Student: Which surface of the target does this antibody Fv cover?

Tutor: A largely hydrophobic helical face and its neighboring loops, on an HTH lysR-type domain-containing protein from Gammaproteobacteria. All structures and binding effects here come from computation, not measurement.

Student: The target sequence is: MRNSLPSLNALKTFESVARHLSMTLAGQELHVTPGAISLHIRELERQLGLSLFQRNGRKLALTASGQGYYLLHCFGFQPDT

The starting design is: VH: QVQLVQSGAEVKKPGSSVKVSCKASGGTFSGSLVSWVRQAPGQGLEWMGWILDEPPHENYAQKFQGRVIITADESSNTAYMELNSLKSEDTAVYYCAKWSVEPPTPSRPGIIPLIEIWGQGTMVTVSS VL: DIVLTQTPLSLPVSLGDQASISCRSSQSLLNSNGNTNLHWYLQKPGQSPKLLIYKVSNRASGVPDRFSGSGSGTDFTLKISRVEAEDLGVYFCSQVSSSGPPTFGAGTKLELK

Predicted starting complex, target first:
């Protein structure tokens, strides 16, 4: 019953999207489609109950929660859901 | 510009507790991670722990686990570090430090996790 | 935890000297994304630390070009081409990697002979 933890693919996907602020670039880096990236992000957001990204027009940005979650990742911490 | 202003110097006896405050002005702690770092005289920097308001999370270095409590008060825009059961080796300057992510720019793609600003430090002296 | 070892711990200089400070990591700081979040801070006497160099070699705003950083993997170097009085203080390397919590080196005190 490890379903309460974000998948490693979801966390890896989040890190790439946060660093690039682009689903397309994250997909290129991780060798998957932007659609697969979006699915992983939506699932992660569902598991956390948090919105991690927002759009300002066409530009992707981190929300306040997304910035905090990125810093936790940078500190080597992966919080349980 | 954000500034971090810490409470004043304290002299404490062994076995007592200290609570240092760190107030942000010209900004907020929202979306920020605040760390506490200490520096004993003539020594290097030592992480004590950190707090994030969203998602709510705090973490303590193993050395301080059970003795340190890090909290934040959104209404006053102030973070706190409380160190209990003080010993003479806890004599140090205590800093708060605000982390942020730097957004990408045309000349620097990607975001960078770094300390945005440090507080001025609070000297805590533990002596009998 | 990742240990950062700085050498020397004390570096006596005359003004105008070149100075070189080493930071060695207990494991590679090269992330899978190609980034290396190895930063340098300067703590002048009586002051809190201030960011000097970020991501190995990038000077922070207002930092003179006499400061340069280099290195990769486990070995990193900060150089000062011509030491000035305002450069005296303690230099810390710091790492931020997803392999563990952030850590600091013990510091290198740059001081006059």
């Amino acid at each position: 019953m490890r379903n309460s933890l974000p998948s490693l693919n979801a966390l890896k996907t989040f890190e790439s999207v946060a660093r690039h602020l682009s689903m397309t670039l994250a997909g290129q880096e991780l060798h998957v489609t932007p659609g697969a990236i979006s699915l992983h992000i939506r699932e992660l957001e569902r598991q956390l109950g948090l919105s991690l990204f927002q759009r300002n027009g066409r530009k992707l940005a981190l929300t306040a929660s997304g910035q905090g979650y990125y810093l936790l990742h940078c500190f080597g911490f992966q919080p349980d859901t | 510009q954000v500034q971090l202003v810490q409470s004043g110097a304290e002299v404490k006896k062994p076995g007592s507790s200290v609570k240092v405050s760190c107030k942000a002005s010209g900004g907020t702690f929202s979306g920020s991670l605040v760390s506490w770092v200490r520096q004993a005289p003539g020594q290097g920097l030592e992480w004590m722990g950190w707090i994030l308001d969203e998602p709510p999370h705090e973490n303590y270095a193993q050395k301080f686990q059970g003795r340190v409590i890090i909290t934040a008060d959104e209404s006053s825009n102030t973070a706190y570090m409380e160190l209990n059961s003080l010993k003479s080796e806890d004599t140090a300057v205590y800093y708060c430090a605000k982390w942020s992510v730097e957004p990408p720019t045309p000349s620097r793609p990607g975001i960078i996790p770094l300390i945005e600003i440090w507080g001025q430090g609070t000297m805590v002296t533990v002596s009998s | 935890d990742i240990v950062l070892t700085q050498t020397p711990l004390s570096l006596p200089v005359s003004l105008g000297d070149q100075a070189s400070i080493s930071c060695r990591s207990s494991q590679s700081l090269l992330n899978s994304n190609g980034n290396t979040n190895l930063h340098w801070y300067l703590q002048k006497p009586g002051q809190s630390p201030k960011l000097l160099i970020y991501k190995v070699s990038n000077r922070a705003s207002g930092v003179p070009d006499r400061f340069s950083g280099s290195g990769s993997g486990t070995d990193f170097t900060l150089k000062i081409s011509r030491v000035e009085a305002e450069d005296l203080g303690v230099y810390f390397c710091s790492q931020v990697s997803s392999s563990g919590p952030p850590t600091f080196g013990a510091g290198t005190k740059l001081e006059l002979k």

Tutor: Numbering runs sequentially along each chain, not by an antibody scheme. Binder residues carry VH or VL; all others are the target's.

Student: VH L33 packs against L71 and F75, while VL S97 and VL P101 graze F75. Would VH L33P, VL S97P and VL P101F strengthen the grip?

Tutor: No, the predicted grip weakens. No reliable pose emerges to show why, though the new prolines might distort their loops.

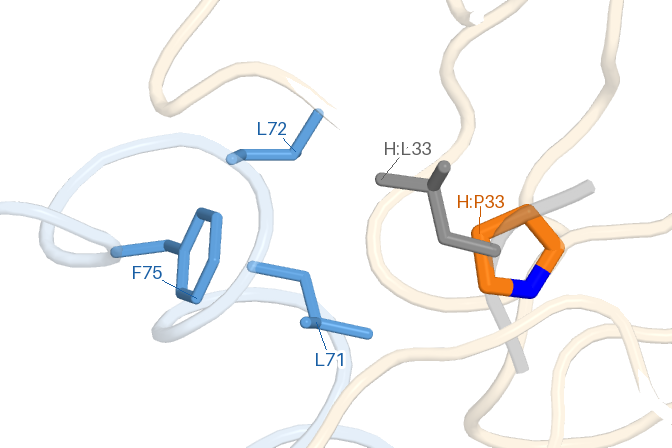
VH L33P near L71, L72 and F75, with the old side chain gray, the new one orange and target residues blue. Only one of the repeated predictions is pictured each time, with dashes for its possible hydrogen bonds; only those that persist from model to model count as bonds in the text.

Student: VH E54 touches L50 and hydrogen-bonds to S65. Is VH E54I expected to increase affinity?

Tutor: No real change is expected, so it is dropped. Isoleucine simply rests against S65, suggesting that this hydrogen bond is dispensable.

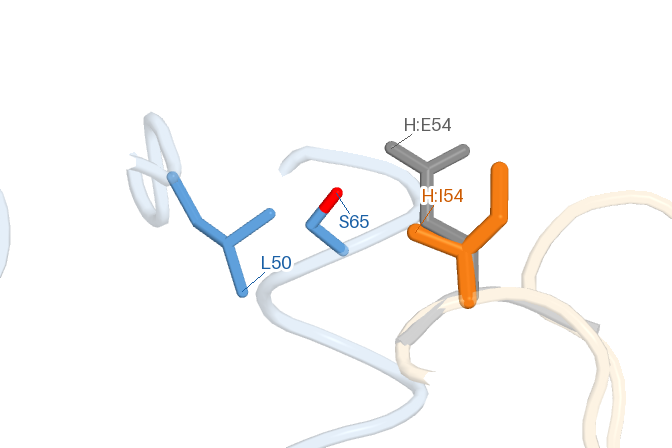
VH E54I near L50 and S65.

Student: VH L33 meets L71 and F75, and VH L52 meets G68 and L72. Is binding lost with VH L33D plus VH L52I?

Tutor: Yes, predicted binding declines sharply, leaving no dependable pose. Burying a charge against hydrophobic residues is probably costly, though neither mutation is tested alone.

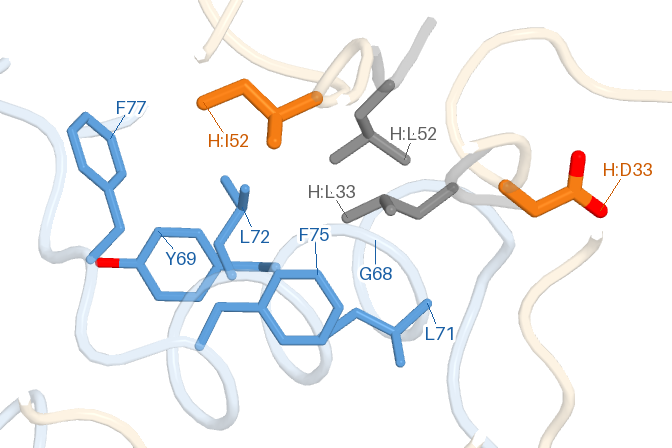
VH L33D and VH L52I laid onto the earlier pose, near G68, L71, L72 and F75.

Student: VH L33 still contacts L71 and F75, VH E54 bonds to S65, and VH N59 brushes F77. What happens with VH L33I, VH E54R and VH N59S?

Tutor: Binding probably improves, and this becomes the working design. In a shifted pose, VH I33 meets L71 and F77, VH R54 lies against L50, and VH S59 grazes P79. The VH V101 backbone also gains a hydrogen bond to Q67. Isoleucine plausibly suits the hydrophobic patch, but the credit cannot be divided.

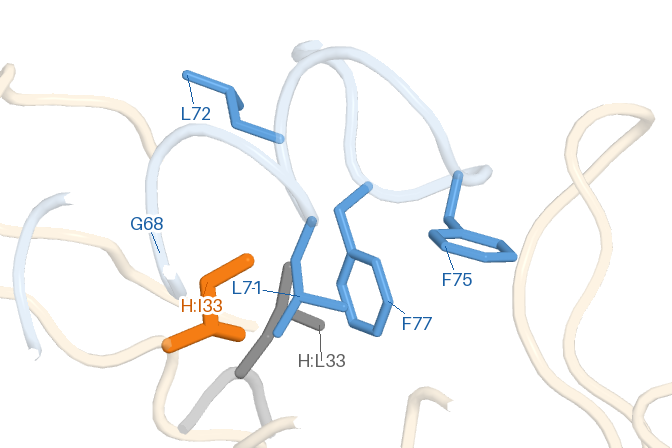
VH L33I near L71, F75 and F77.

Student: VL S99 has no steady contact. Up, down or flat for VL S99T?

Tutor: Flat, by prediction. Threonine makes no lasting contact either, and the working design stays.

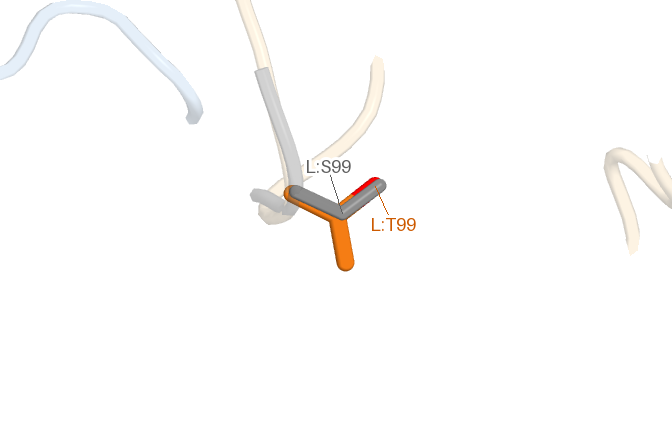
A close-up of VL S99T.

Student: VH I111 sits against A18, R19 and Y70; VH E102 and VL S99 lack steady contacts. Would VH E102I, VH I111L and VL S99T tighten the grip?

Tutor: Yes, modelled binding strengthens, and all three carry forward. VH L111 keeps those partners, VH I102 remains unengaged, and VL T99 brushes Q78 and T81. VH W47 and VH W50 now reach P79. Better packing may explain the gain, but which mutation supplies it is unclear.

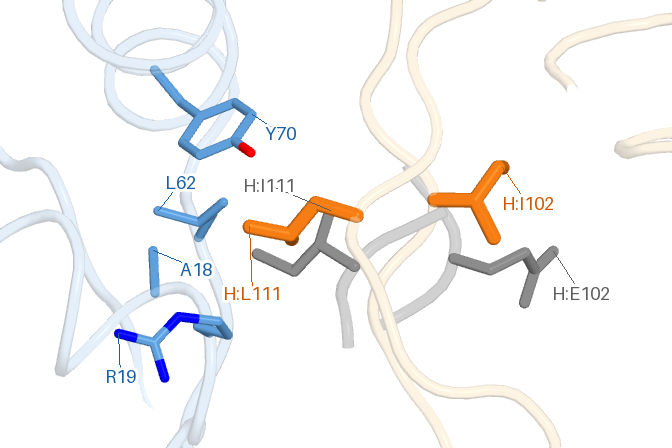
VH I111L and VH E102I, with A18, R19, L62 and Y70.

Student: VH W99 packs against F77. Should VH W99L raise affinity?

Tutor: No, a large decrease is expected. Leucine meets L71 instead, the pose moves, and VH W47 and VH W50 lose P79. The broad aromatic ring likely fills space that leucine cannot.

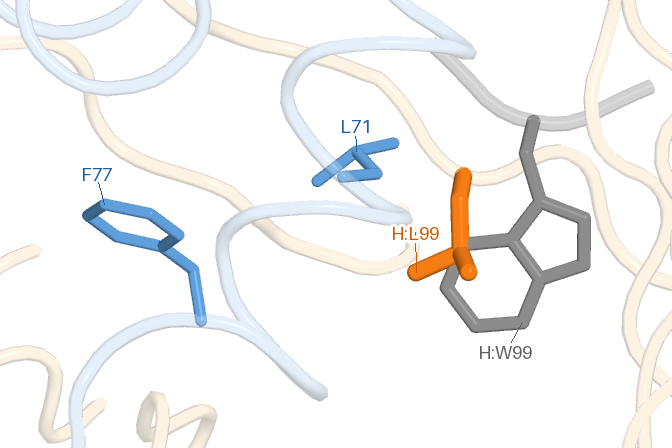
VH W99L near L71 and F77.

Student: VH G110 has no stable target contact. Does VH G110T cost binding?

Tutor: No, a gain is predicted, and it joins the working design. Threonine has no stable contact either, though VH P104 regains R19. Replacing flexible glycine may steady CDR-H3.

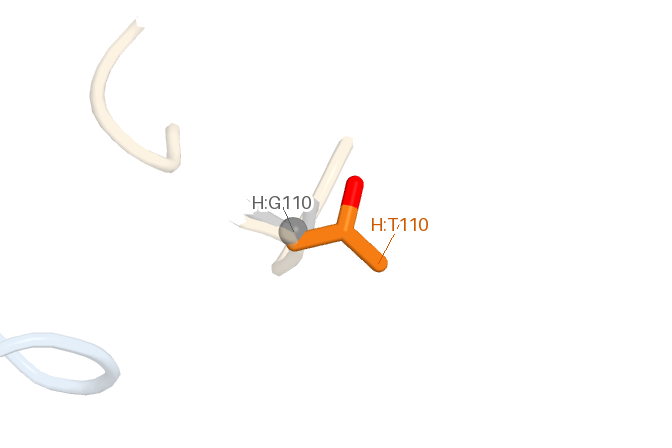
A close-up of VH G110T.

Student: VH S100 hydrogen-bonds to Q67, while VH S107 has no regular partner. What follows from VH S100Y with VH S107D?

Tutor: Binding probably stays level, so neither is kept. Tyrosine packs against Q67, perhaps offsetting the lost bond. Aspartate stays unengaged, and VH W50 loses P79.

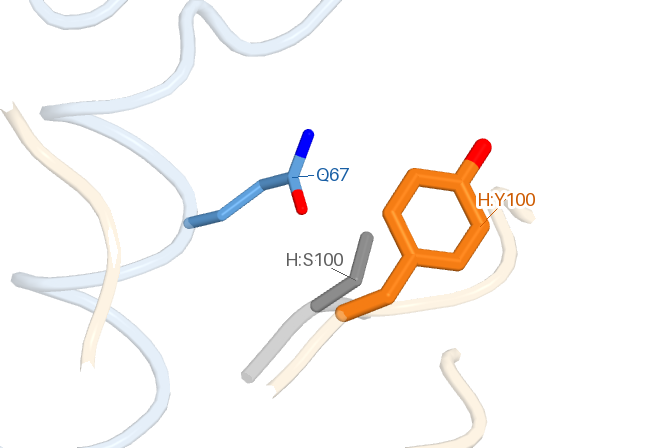
VH S100Y beside Q67.

Student: VL P101 and VL P102 only skim P79. Up, down or flat for VL P101N with VL P102V?

Tutor: Up, as computed, and both are kept. Neither new residue steadily touches the target, but hydrogen bonds appear elsewhere: the VH S30 backbone to S65, VH R54 to the G49 backbone, and VH E58 to D80, backbone to backbone. Some packing is lost, including VH W50 against L72. Removing the rigid prolines may let the interface resettle.

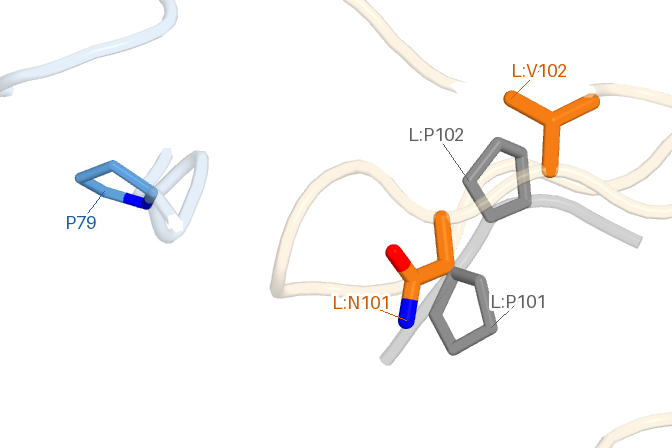
VL P102V and VL P101N, with P79.

Student: VH S59 now touches P79 and hydrogen-bonds to D80, while VL N37 and VL G100 graze F75. Would VH S59A, VL N37Y and VL G100L strengthen the hold?

Tutor: No, the predicted hold is far weaker. VL Y37 reaches F75 and VL L100 meets L71 and F75, but the pose shifts and VH A59 loses contact. The missing hydroxyl, the added bulk, or both could be responsible.

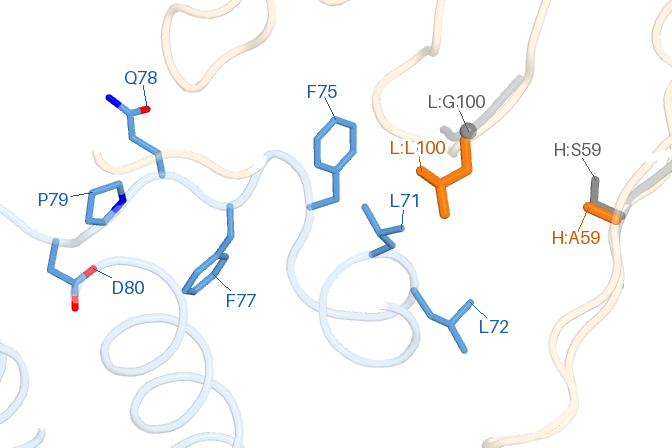
VL G100L and VH S59A, with L71, F75, P79 and D80.

Student: VH S100 now only brushes Q67. Is VH S100R expected to increase affinity?

Tutor: No, little change is expected, and serine stays. Despite a new bond from VH S59 to the Q78 backbone, arginine itself merely skims Q67, suggesting a tolerant edge position.

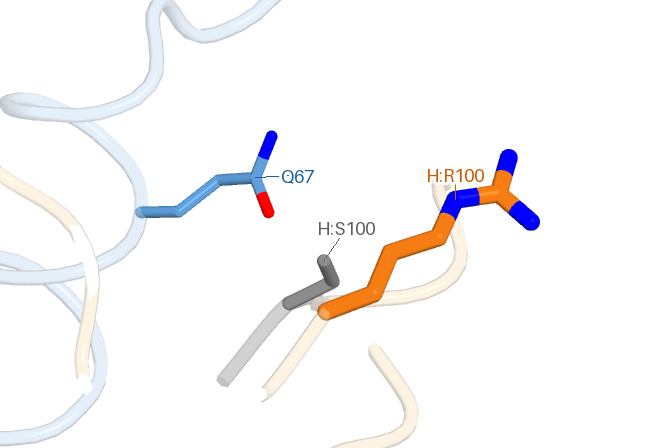
VH S100R beside Q67.

Student: VH H57 rests against L72 and P79, and VH S59 holds P79 and D80. Is binding lost with VH H57R and VH S59N?

Tutor: Yes, computed binding falls steeply. VH R57 contacts L72 and F77, while VH N59 disengages. Releasing P79 and D80 is a likely cause, and either mutation could contribute.

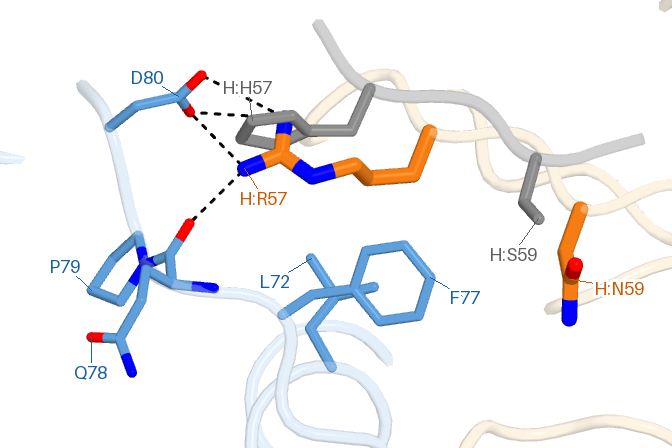
VH H57R and VH S59N near L72, F77, P79 and D80.

Student: VH V101 nestles among Q67, Y70 and L71, VH P113 meets F75, and VL N37 grazes it. What happens with VH V101S, VH P113L and VL N37L?

Tutor: Binding probably deteriorates greatly. In an altered pose, VH L113 touches L71 and F75, but VH S101 and VL L37 have no steady partners. Small, polar serine may fail to replace valine's packing, though its effect isn't isolated.

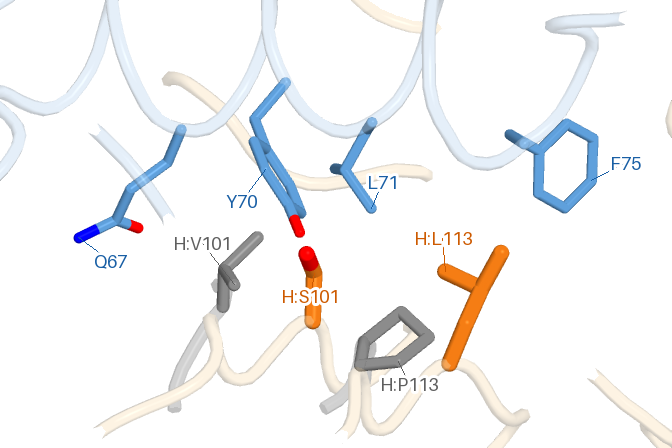
VH V101S and VH P113L near Q67, Y70, L71 and F75.

Student: VH S59 engages P79 and D80. Up, down or flat for VH S59I alone?

Tutor: Far down, by prediction. Isoleucine loses both partners, the pose moves, and VH S30 loses its bond to S65. This site appears to need a small hydrogen-bond donor, which also fits the alanine and asparagine variants.

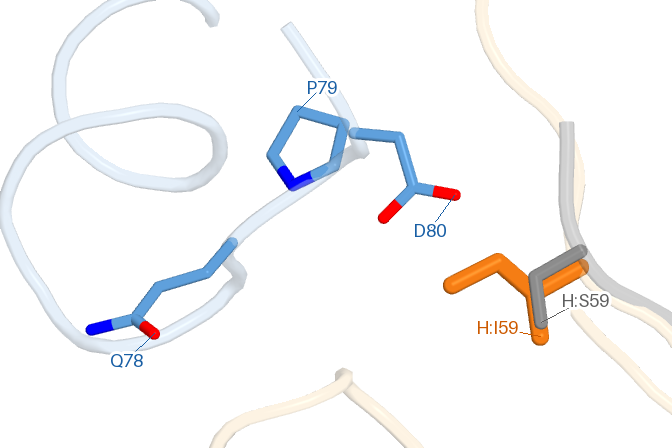
VH S59I near Q78, P79 and D80.

Student: VH I33 contacts G68, L71 and F77; VH V101 contacts Q67, Y70 and L71; VL V96 contacts F75. Would VH I33S, VH V101I and VL V96A improve the grip?

Tutor: No, the modelled grip weakens severely, and no pose is trustworthy. Shrinking two hydrophobic side chains may hollow out the interface, but there are no contacts to confirm that.

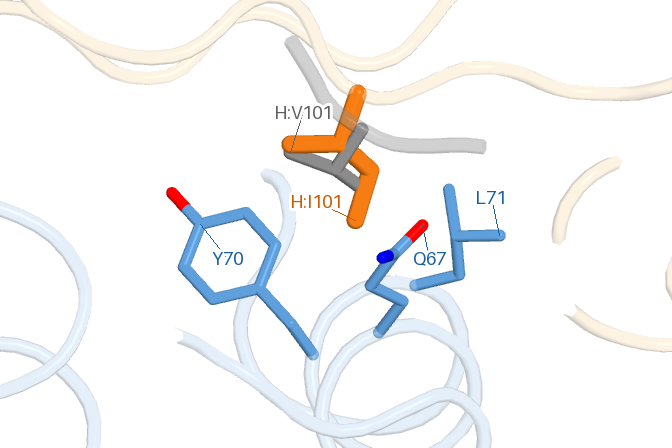
VH V101I near Q67, Y70 and L71.

Student: VH R54 bonds to G49 and touches L50, VH S59 bonds to D80, and VL T99 pairs backbones with Q78. Should VH R54I, VH S59H and VL T99N raise affinity?

Tutor: No, a large drop is expected. The pose shifts and those bonds vanish: VH I54 meets S65, VH H59 meets F77, and VL N99 skims F75 and F77. Losing VH S59 is a plausible cause, though the others may contribute.

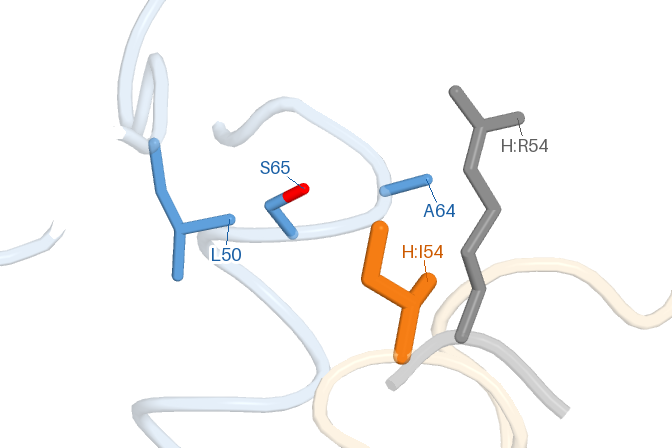
VH R54I near L50, A64 and S65, with the old binder laid onto the new pose.

Student: Which design comes out best overall?

Tutor: The one carrying VH L33I, VH E54R, VH N59S, VH E102I, VH G110T, VH I111L, VL S99T, VL P101N and VL P102V. Its interface is confidently modelled, and it is predicted to bind far better than the start.

Its sequence is: VH: QVQLVQSGAEVKKPGSSVKVSCKASGGTFSGSIVSWVRQAPGQGLEWMGWILDRPPHESYAQKFQGRVIITADESSNTAYMELNSLKSEDTAVYYCAKWSVIPPTPSRPTLIPLIEIWGQGTMVTVSS VL: DIVLTQTPLSLPVSLGDQASISCRSSQSLLNSNGNTNLHWYLQKPGQSPKLLIYKVSNRASGVPDRFSGSGSGTDFTLKISRVEAEDLGVYFCSQVSSTGNVTFGAGTKLELK

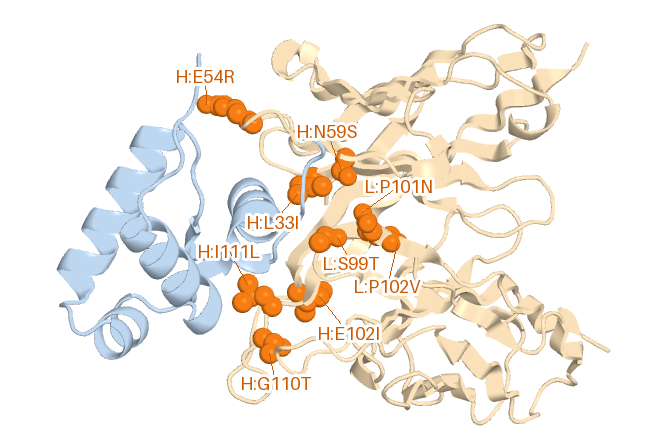
The whole final complex, target pale blue and binder pale orange, with side chains that differ from the start as orange spheres.

Student: So what does this target want from a binder?

Tutor: The predictions favor a hydrophobic center: isoleucine at VH 33 and tryptophan at VH 99 over L71 and F77, with valine at VH 101 against Q67, Y70 and L71. VH P113 and VL V96 cover F75, and VH L111 covers A18, R19 and Y70.

Around that center they favor hydrogen bonds, most clearly from a small serine at VH 59 to D80, alongside those to G49, S65, Q67 and Q78. Loop residues without steady contacts also seem to matter, as with VH T110 and the pair replacing the prolines at VL 101 and VL 102, whereas VH 100 tolerates larger side chains.

They disfavor replacing VH S59 or shrinking VH W99. On the less direct evidence of combined mutations, they also disfavor proline or polar residues at VH 33, and serine at VH 101.